User: What surface does this nanobody cover on its target, a DUF86 domain-containing protein from Bacillaceae?

Target: MKGITEKQRIFLTQYAGLLQEIDDAAQYAGECYIQGDEDIADRLLASVSTGLIPYNPENMTLTSIFIEDKEAMDQLQHHYSAVLTATQLTEEFTSTKEKMQFLHETFIPALHQWHLTVQKYNPNGGNQYAPH

Starting nanobody: QVQLQESGGGLVQAGGSLRLSCTASGRPVSRLQMGWFRQAPGKDREFVAAISGFSGTTDNAGSVKGRFTISRDNAKNTVYLQMNSLKPEDTAVYYCAATVAWRPRSPEEYDYWGQGTQVTVSS

In silico complex, binder last:
Amino acid sequence: MKGITEKQRIFLTQYAGLLQEIDDAAQYAGECYIQGDEDIADRLLASVSTGLIPYNPENMTLTSIFIEDKEAMDQLQHHYSAVLTATQLTEEFTSTKEKMQFLHETFIPALHQWHLTVQKYNPNGGNQYAPH
Amino acid sequence: QVQLQESGGGLVQAGGSLRLSCTASGRPVSRLQMGWFRQAPGKDREFVAAISGFSGTTDNAGSVKGRFTISRDNAKNTVYLQMNSLKPEDTAVYYCAATVAWRPRSPEEYDYWGQGTQVTVSS
């Protein structure tokens, strides 16, 4: 839709890598819930969500890239809303079932959609992390 | 349950180099935040370096930046701390630690600990 500056491209590369790592961590949190490791899963999900707080819809770098793409900004807002809920996970949800439902039906889908949009703006793509 | 075993400590002259190893069992290092901490006599345990699960992003304490490098070998389930330009102030027991939490620097957030290995840097 428009050229991005080299500084913006470098940011998007690093940010896409971060989003991929958090996607992998969220999937692992789900595995931990299934294994009965609820305390570990809770800590992981809340911890990764706290790390995402600076990447909010008011972030200057993100707005410099995406502000004119209404759909992208809506996806960022949806993703960020899920991030905020996850930082308060144990206050928001009391049962493992509710936490897993939030994780798989809200958090991961919003993160995945936003991650795809970020990657679309960065034609060179970020690093591919191999979780094995 | 994760078990951690350090090796590679010893006595070294100032300016020298040493490589510490930490082999994990129970979970892959690729799914763990792996860290090195150190404790000098009479001091609290302090953060040295960490490598994140999944991406392998590294984090170094300011006191060791440019001198120490953390790395990992997923096939051997091992993390390494390459320590260069060693100073007497680096003398400490070095601990390998692991957690599933996201990139903490605080020892209270690490669940699993090795027994420690002594590093002594002489003048």
């Amino acid at each position: 839709m428009k050229g991005i500056t080299e500084k913006q491209r470098i940011f998007l590369t690093q940010y896409a890598g971060l989003l991929q790592e958090i996607d992998d961590a969220a999937q692992y949190a789900g595995e931990c819930y299934i294994q009965g490791d609820e305390d570990i899963a809770d800590r992981l999900l809340a911890s990764v969500s706290t790390g995402l707080i600076p990447y909010n819809p008011e972030n200057m770098t993100l707005t410099s890239i995406f502000i004119e793409d209404k759909e992208a900004m809506d996806q960022l807002q949806h993703h960020y809303s899920a991030v905020l809920t996850a930082t308060q996970l144990t206050e928001e949800f009391t049962s493992t079932k509710e936490k897993m439902q939030f994780l798989h039906e809200t958090f991961i889908p919003a993160l995945h959609q936003w991650h795809l949009t970020v990657q679309k703006y960065n034609p060179n793509g970020g690093n591919q992390y191999a979780p094995h | 349950q994760v078990q951690l075993q350090e090796s590679g400590g010893g006595l070294v002259q100032a300016g020298g180099s040493l490589r510490l190893s930490c082999t994990a069992s129970g979970r892959p290092v690729s799914r763990l935040q792996m860290g090195w901490f150190r404790q000098a006599p009479g001091k609290d345990r302090e953060f040295v370096a960490a490598i994140s699960g999944f991406s392998g992003t590294t984090d170094n304490a300011g006191s060791v930046k440019g001198r120490f490098t953390i790395s990992r070998d997923n096939a051997k389930n091992t993390v390494y701390l390459q320590m260069n330009s060693l100073k007497p102030e680096d003398t400490a027991v070095y601990y390998c630690a692991a957690t599933v939490a996201w990139r903490p620097r605080s020892p209270e957030e690490y669940d699993y600990w090795g027994q420690g290995t002594q590093v002594t840097v002489s003048s």

Advisor: It covers a mostly helical patch, where the target's L18, I22, A25, Y28, I40 and V48 lie among the charged E21, D24, D37 and R43. Numbering runs sequentially along each chain, with no antibody scheme. Every structure and outcome here is a prediction from modelling, not a measurement.

User: What comes of changing the binder's S to G at position 52 and R to K at 103?

Advisor: The pair ranks worse. In the starting design, S52 in CDR2 hydrogen-bonds to the target's E21, and R103 in CDR3 forms a salt bridge with it. Glycine has no hydroxyl to offer, but the variant has no reliable pose to show which change matters.

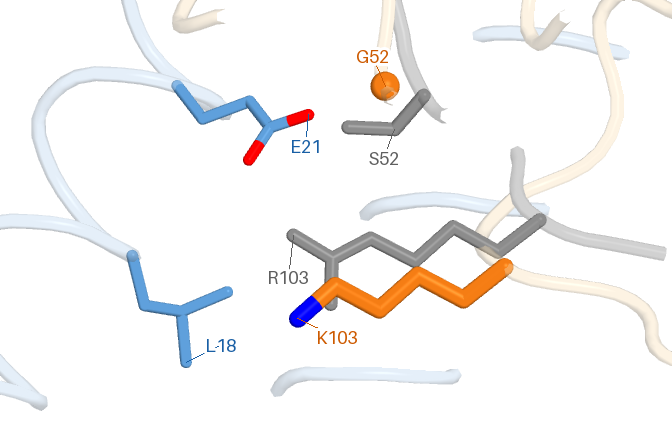
R103K and S52G near target L18 and E21, with old side chains gray, new ones orange and target residues blue. Here and below, any dashes link polar atoms that lie close in one sampled model; the text counts only contacts that most of the models share.

User: What about F to I at 54, T to V at 99 and E to D at 109?

Advisor: That ranks far worse. F54 in CDR2 lies against the target's D24, A25 and Y28, while T99 and E109 only graze its R43. Losing the flat ring may be costly, but the changes come together and the variant's placement is uncertain.

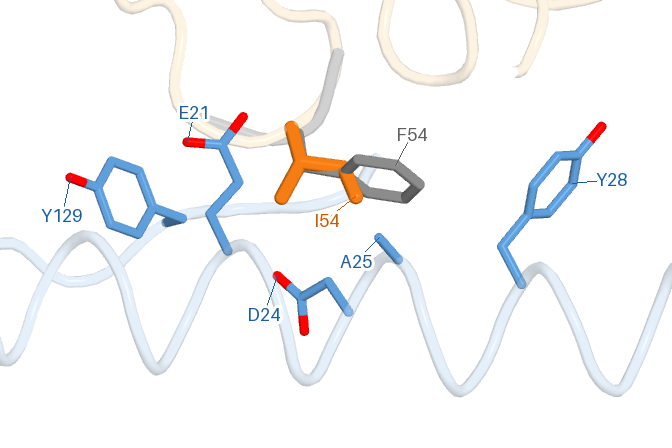
F54I laid onto the earlier design's pose, with target E21, D24, A25 and Y28.

User: And A to V at 101 with P to V at 107?

Advisor: This ranks better and becomes the baseline. V101 brushes the target's R43 as well as the S47 that alanine reached, and position 107 makes no lasting contact either way. The binder's W102 gains a hydrogen bond to E21, so CDR3 may sit more favorably.

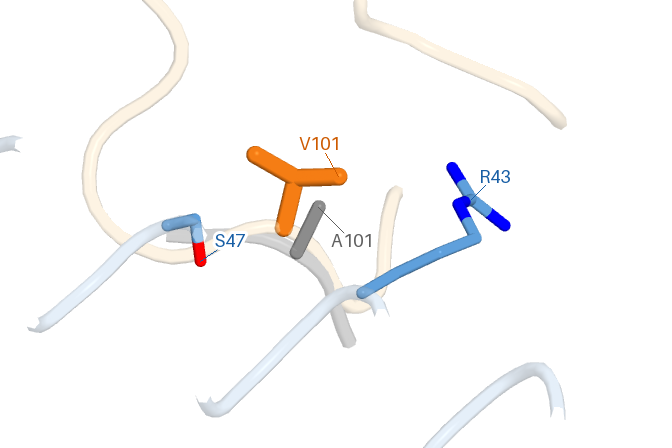
A101V beside target R43 and S47.

User: How do P to G at 28, T to S at 57 and V to I at 100 fare?

Advisor: They rank far better, and all are carried forward. V100 in CDR3 rested on the target's I40, whereas the longer I100 also reaches Y28, R43 and L44. The binder's G28 and S57 make light new contacts with Y28 and E21 respectively, and its R27 loses a hydrogen bond to Y28. Fuller hydrophobic packing is a plausible cause, though not isolated here.

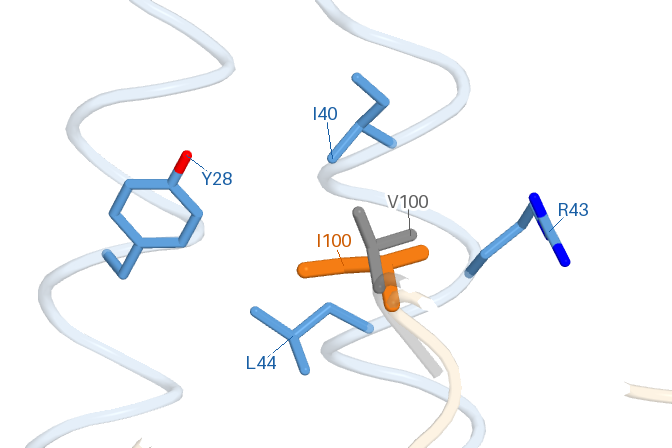
V100I among target Y28, I40, R43 and L44.

User: Suppose S goes to G at 57, and I to L at 100?

Advisor: The result ranks far worse, with no dependable pose. S57 only skims the target's E21, while I100 is well packed. Leucine's different branching may fit poorly, though glycine could also loosen CDR2.

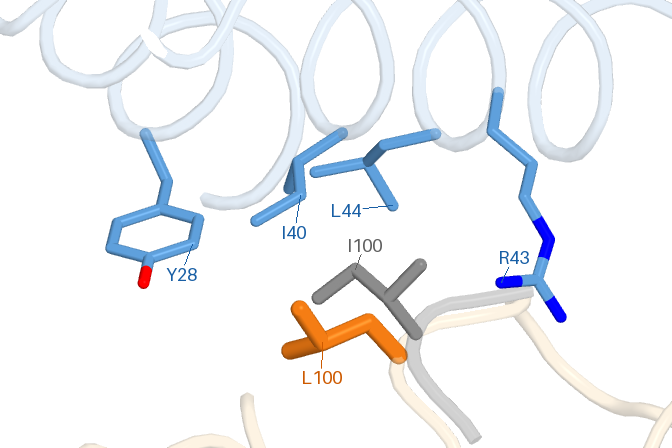
I100L with target Y28, I40, R43 and L44.

User: What does I to G at 100 do alone?

Advisor: It ranks far worse. Isoleucine's packing against the target's Y28, I40, R43 and L44 shrinks to a faint touch on L44, which suggests this space needs filling.

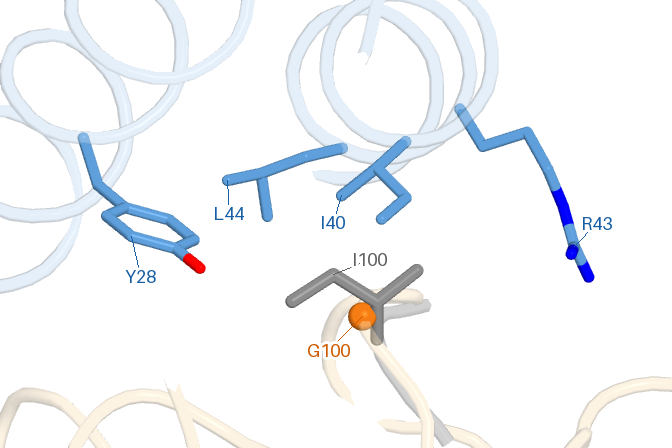
I100G facing target Y28, I40, R43 and L44.

User: How about S to H at 52 and T to Q at 99?

Advisor: Together they rank far worse. S52 bonds to the target's E21, and T99 lies at the edge of R43. Larger side chains may crowd these spots, but the model cannot settle on a pose.

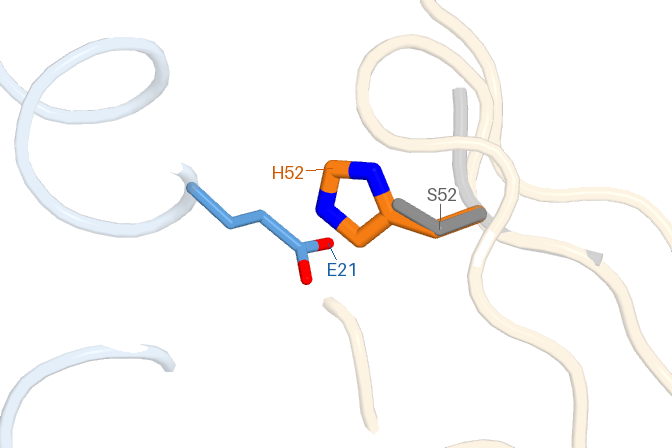
S52H laid onto the earlier design's pose, near target E21.

User: And I to M at 100?

Advisor: Methionine ranks far worse. It still meets the target's Y28, I40 and L44, but no longer packs against R43. Being hydrophobic seems insufficient, and isoleucine's stiffer, branched shape probably matters.

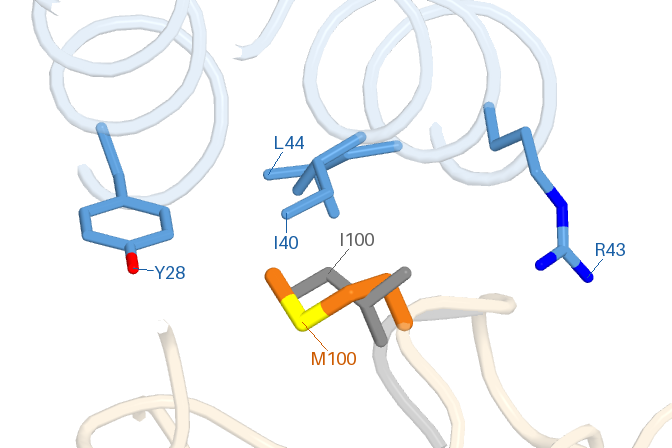
I100M amid target Y28, I40, R43 and L44.

User: What follows from R to N at 31 and S to F at 55?

Advisor: A far worse ranking, and no trustworthy pose. R31 in CDR1 leans on the target's Y28, and S55 in CDR2 hydrogen-bonds to E21. Asparagine has less reach and phenylalanine has no hydroxyl, so either could be responsible.

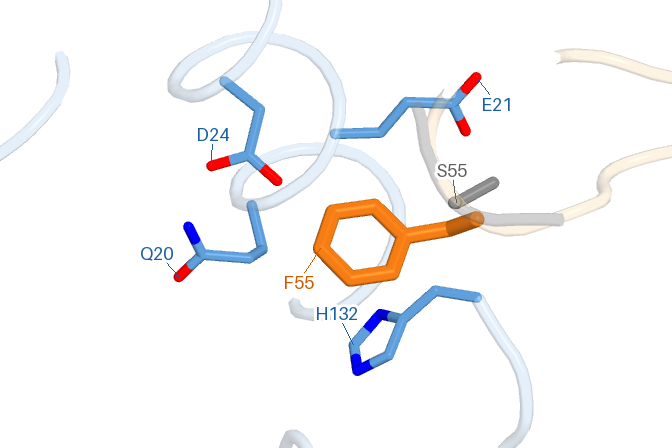
S55F near target Q20, E21 and D24.

User: What if G becomes S at 28, and S becomes R at 55?

Advisor: That design ranks far worse. R55 packs against the target's Q20 and E21 and forms a salt bridge with D24, but loses serine's hydrogen bond to E21, which S57 now bonds instead. Position 28 loses its light contact, F54 its packing on E21, and W102 its packing on S47. Arginine's bulk may unsettle its neighbors.

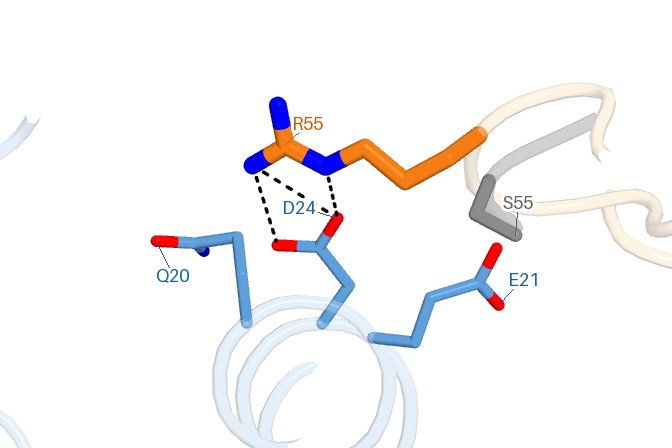
S55R with target Q20, E21 and D24.

User: What happens with P to A at 104?

Advisor: It ranks better, giving a new baseline. Neither residue keeps a contact with the target, and the neighboring R103 loses its salt bridge to E21. The contacts don't explain the gain, though removing proline may let CDR3 relax.

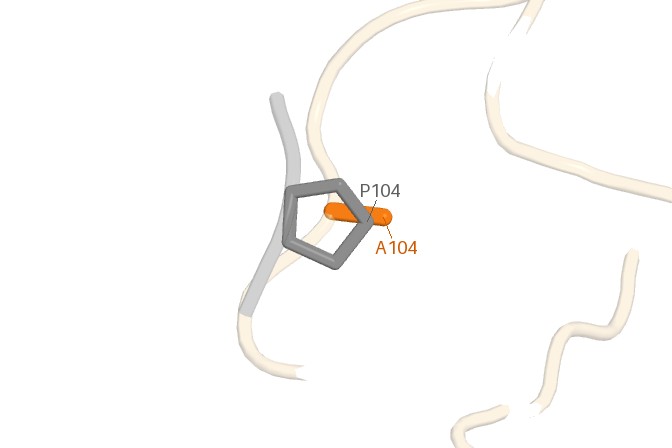
P104A, with no target residue close enough to draw.

User: And F to Y at 54 with S to T at 57?

Advisor: These rank far worse. In the baseline, F54 packs against the target's E21, D24, A25, Y28 and L44, and makes a backbone hydrogen bond to Y129. Tyrosine loses Y28, L44 and that bond, while position 57 still grazes E21. The added hydroxyl may displace the ring, though the step also undoes an earlier change at 57.

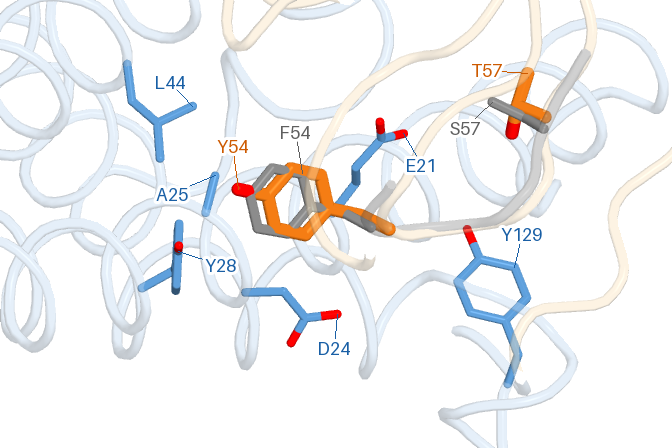
F54Y and S57T around target E21, D24, A25, Y28, L44 and Y129.

User: How do V to L at 101, R to G at 103 and S to R at 106 compare?

Advisor: They rank worse. L101 presses more firmly on the target's R43 but leaves S47, G103 gives up a slight contact with L18, and position 106 stays clear of the target. These small shifts point to no obvious cause.

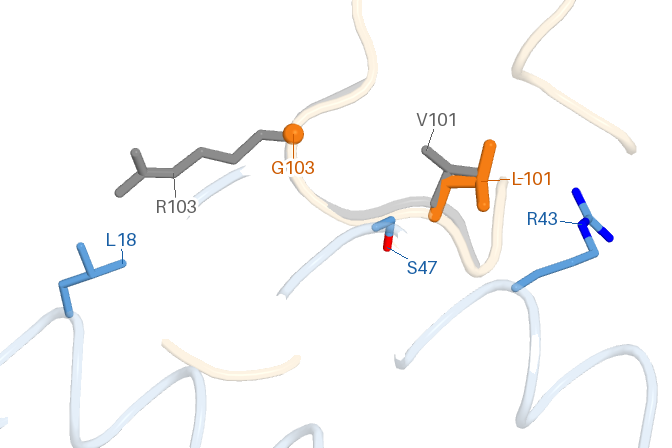
V101L and R103G near target L18, R43 and S47.

User: What about F to W at 54 and S to I at 55?

Advisor: The combination ranks far worse. Tryptophan covers the same target residues as phenylalanine, but the backbone bond to Y129 disappears. I55 still touches E21, without serine's hydrogen bond or its packing on Y129. The lost polar contacts may explain the drop.

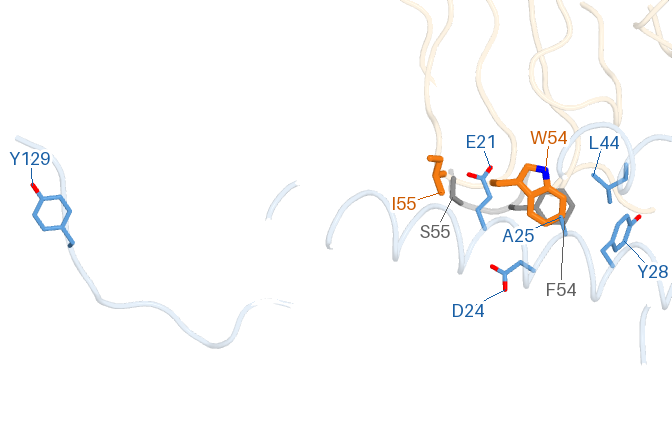
F54W and S55I with target E21, D24, A25, Y28, L44 and Y129.

User: And S to T at 55, I to L at 100 and D to E at 111?

Advisor: Far worse is the ranking, with the pose unresolved. S55 bonds to the target's E21, I100 packs against I40, R43 and L44, and D111 in CDR3 pairs with R43. Each replacement keeps the chemistry but alters the shape, suggesting a tight fit at one or more of these sites.

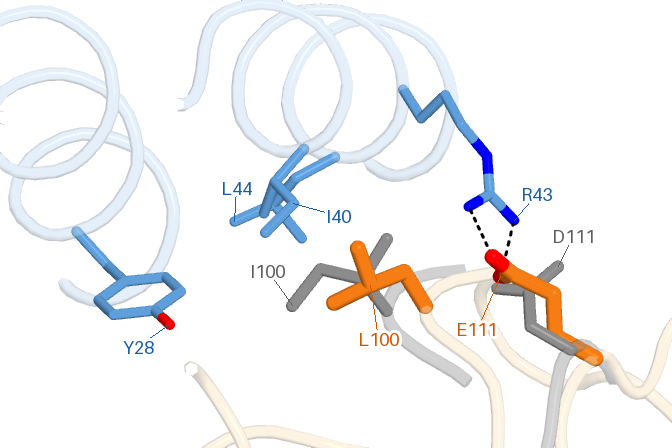
I100L and D111E near target Y28, I40, R43 and L44.

User: What does F to W at 54 give alongside S to L at 55?

Advisor: It ranks far worse and yields no convincing pose. The changes enlarge the ring lying on the target's A25 and Y28 and remove a hydroxyl bonded to E21, which may be more than CDR2 can accommodate.

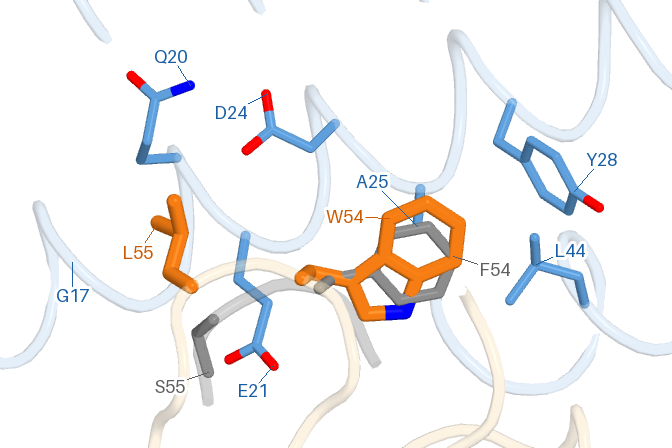
F54W and S55L near target Q20, E21, D24, A25 and Y28.

User: And V to Q at 101 with W to M at 102?

Advisor: This pair ranks worse. W102 spans the target's L18, E21, I22, S47, V48 and G51, and hydrogen-bonds to E21. M102 keeps the backbone bond to S47 but packs only against E21 and L44, and loses the bond to E21. Q101 settles against S47 and R103 regains its salt bridge, apparently too little to replace the broad indole.

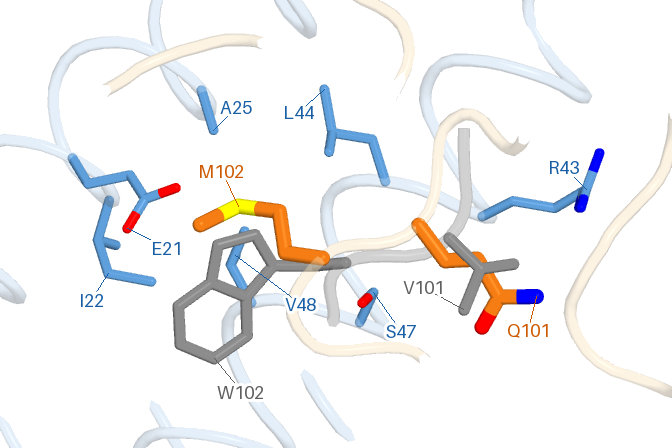
W102M and V101Q among target E21, I22, R43, L44, S47 and V48.

User: Which design comes out best, and what does this target want?

Advisor: The best is the baseline reached with P to A at 104. It also carries G28, S57, I100, V101 and V107, and ranks far better than the start, with a confidently predicted interface.

Final nanobody: QVQLQESGGGLVQAGGSLRLSCTASGRGVSRLQMGWFRQAPGKDREFVAAISGFSGSTDNAGSVKGRFTISRDNAKNTVYLQMNSLKPEDTAVYYCAATIVWRARSVEEYDYWGQGTQVTVSS

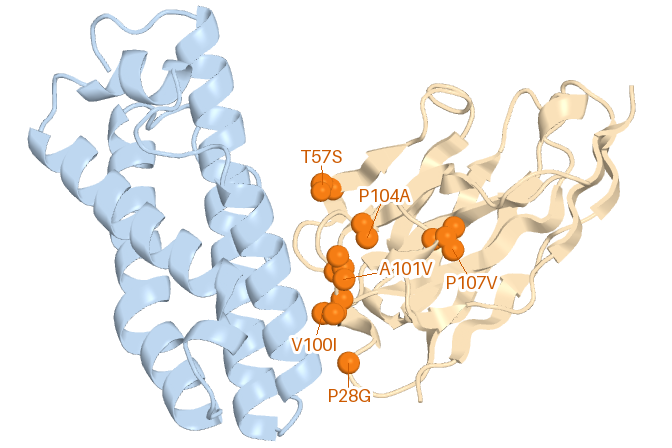
The final complex, with the target pale blue, the binder pale orange and changed side chains as orange spheres.

The predictions favor a closely fitted hydrophobic center: binder I100 against the target's I40, R43 and L44, F54 across A25 and Y28, and W102 over L18, I22 and V48. Around it, they favor small serines at 52 and 55 bonding to the target's E21. The design also retains R31 on Y28, and salt bridges from R27 to the target's D37 and from D111 to its R43.

They disfavor glycine or methionine at 100, the clearest evidence because each is tested alone. Other rings at 54, larger residues at 55, replacements at 52, leucine at 100 and methionine at 102 also appear unfavorable, though only in combination with other changes.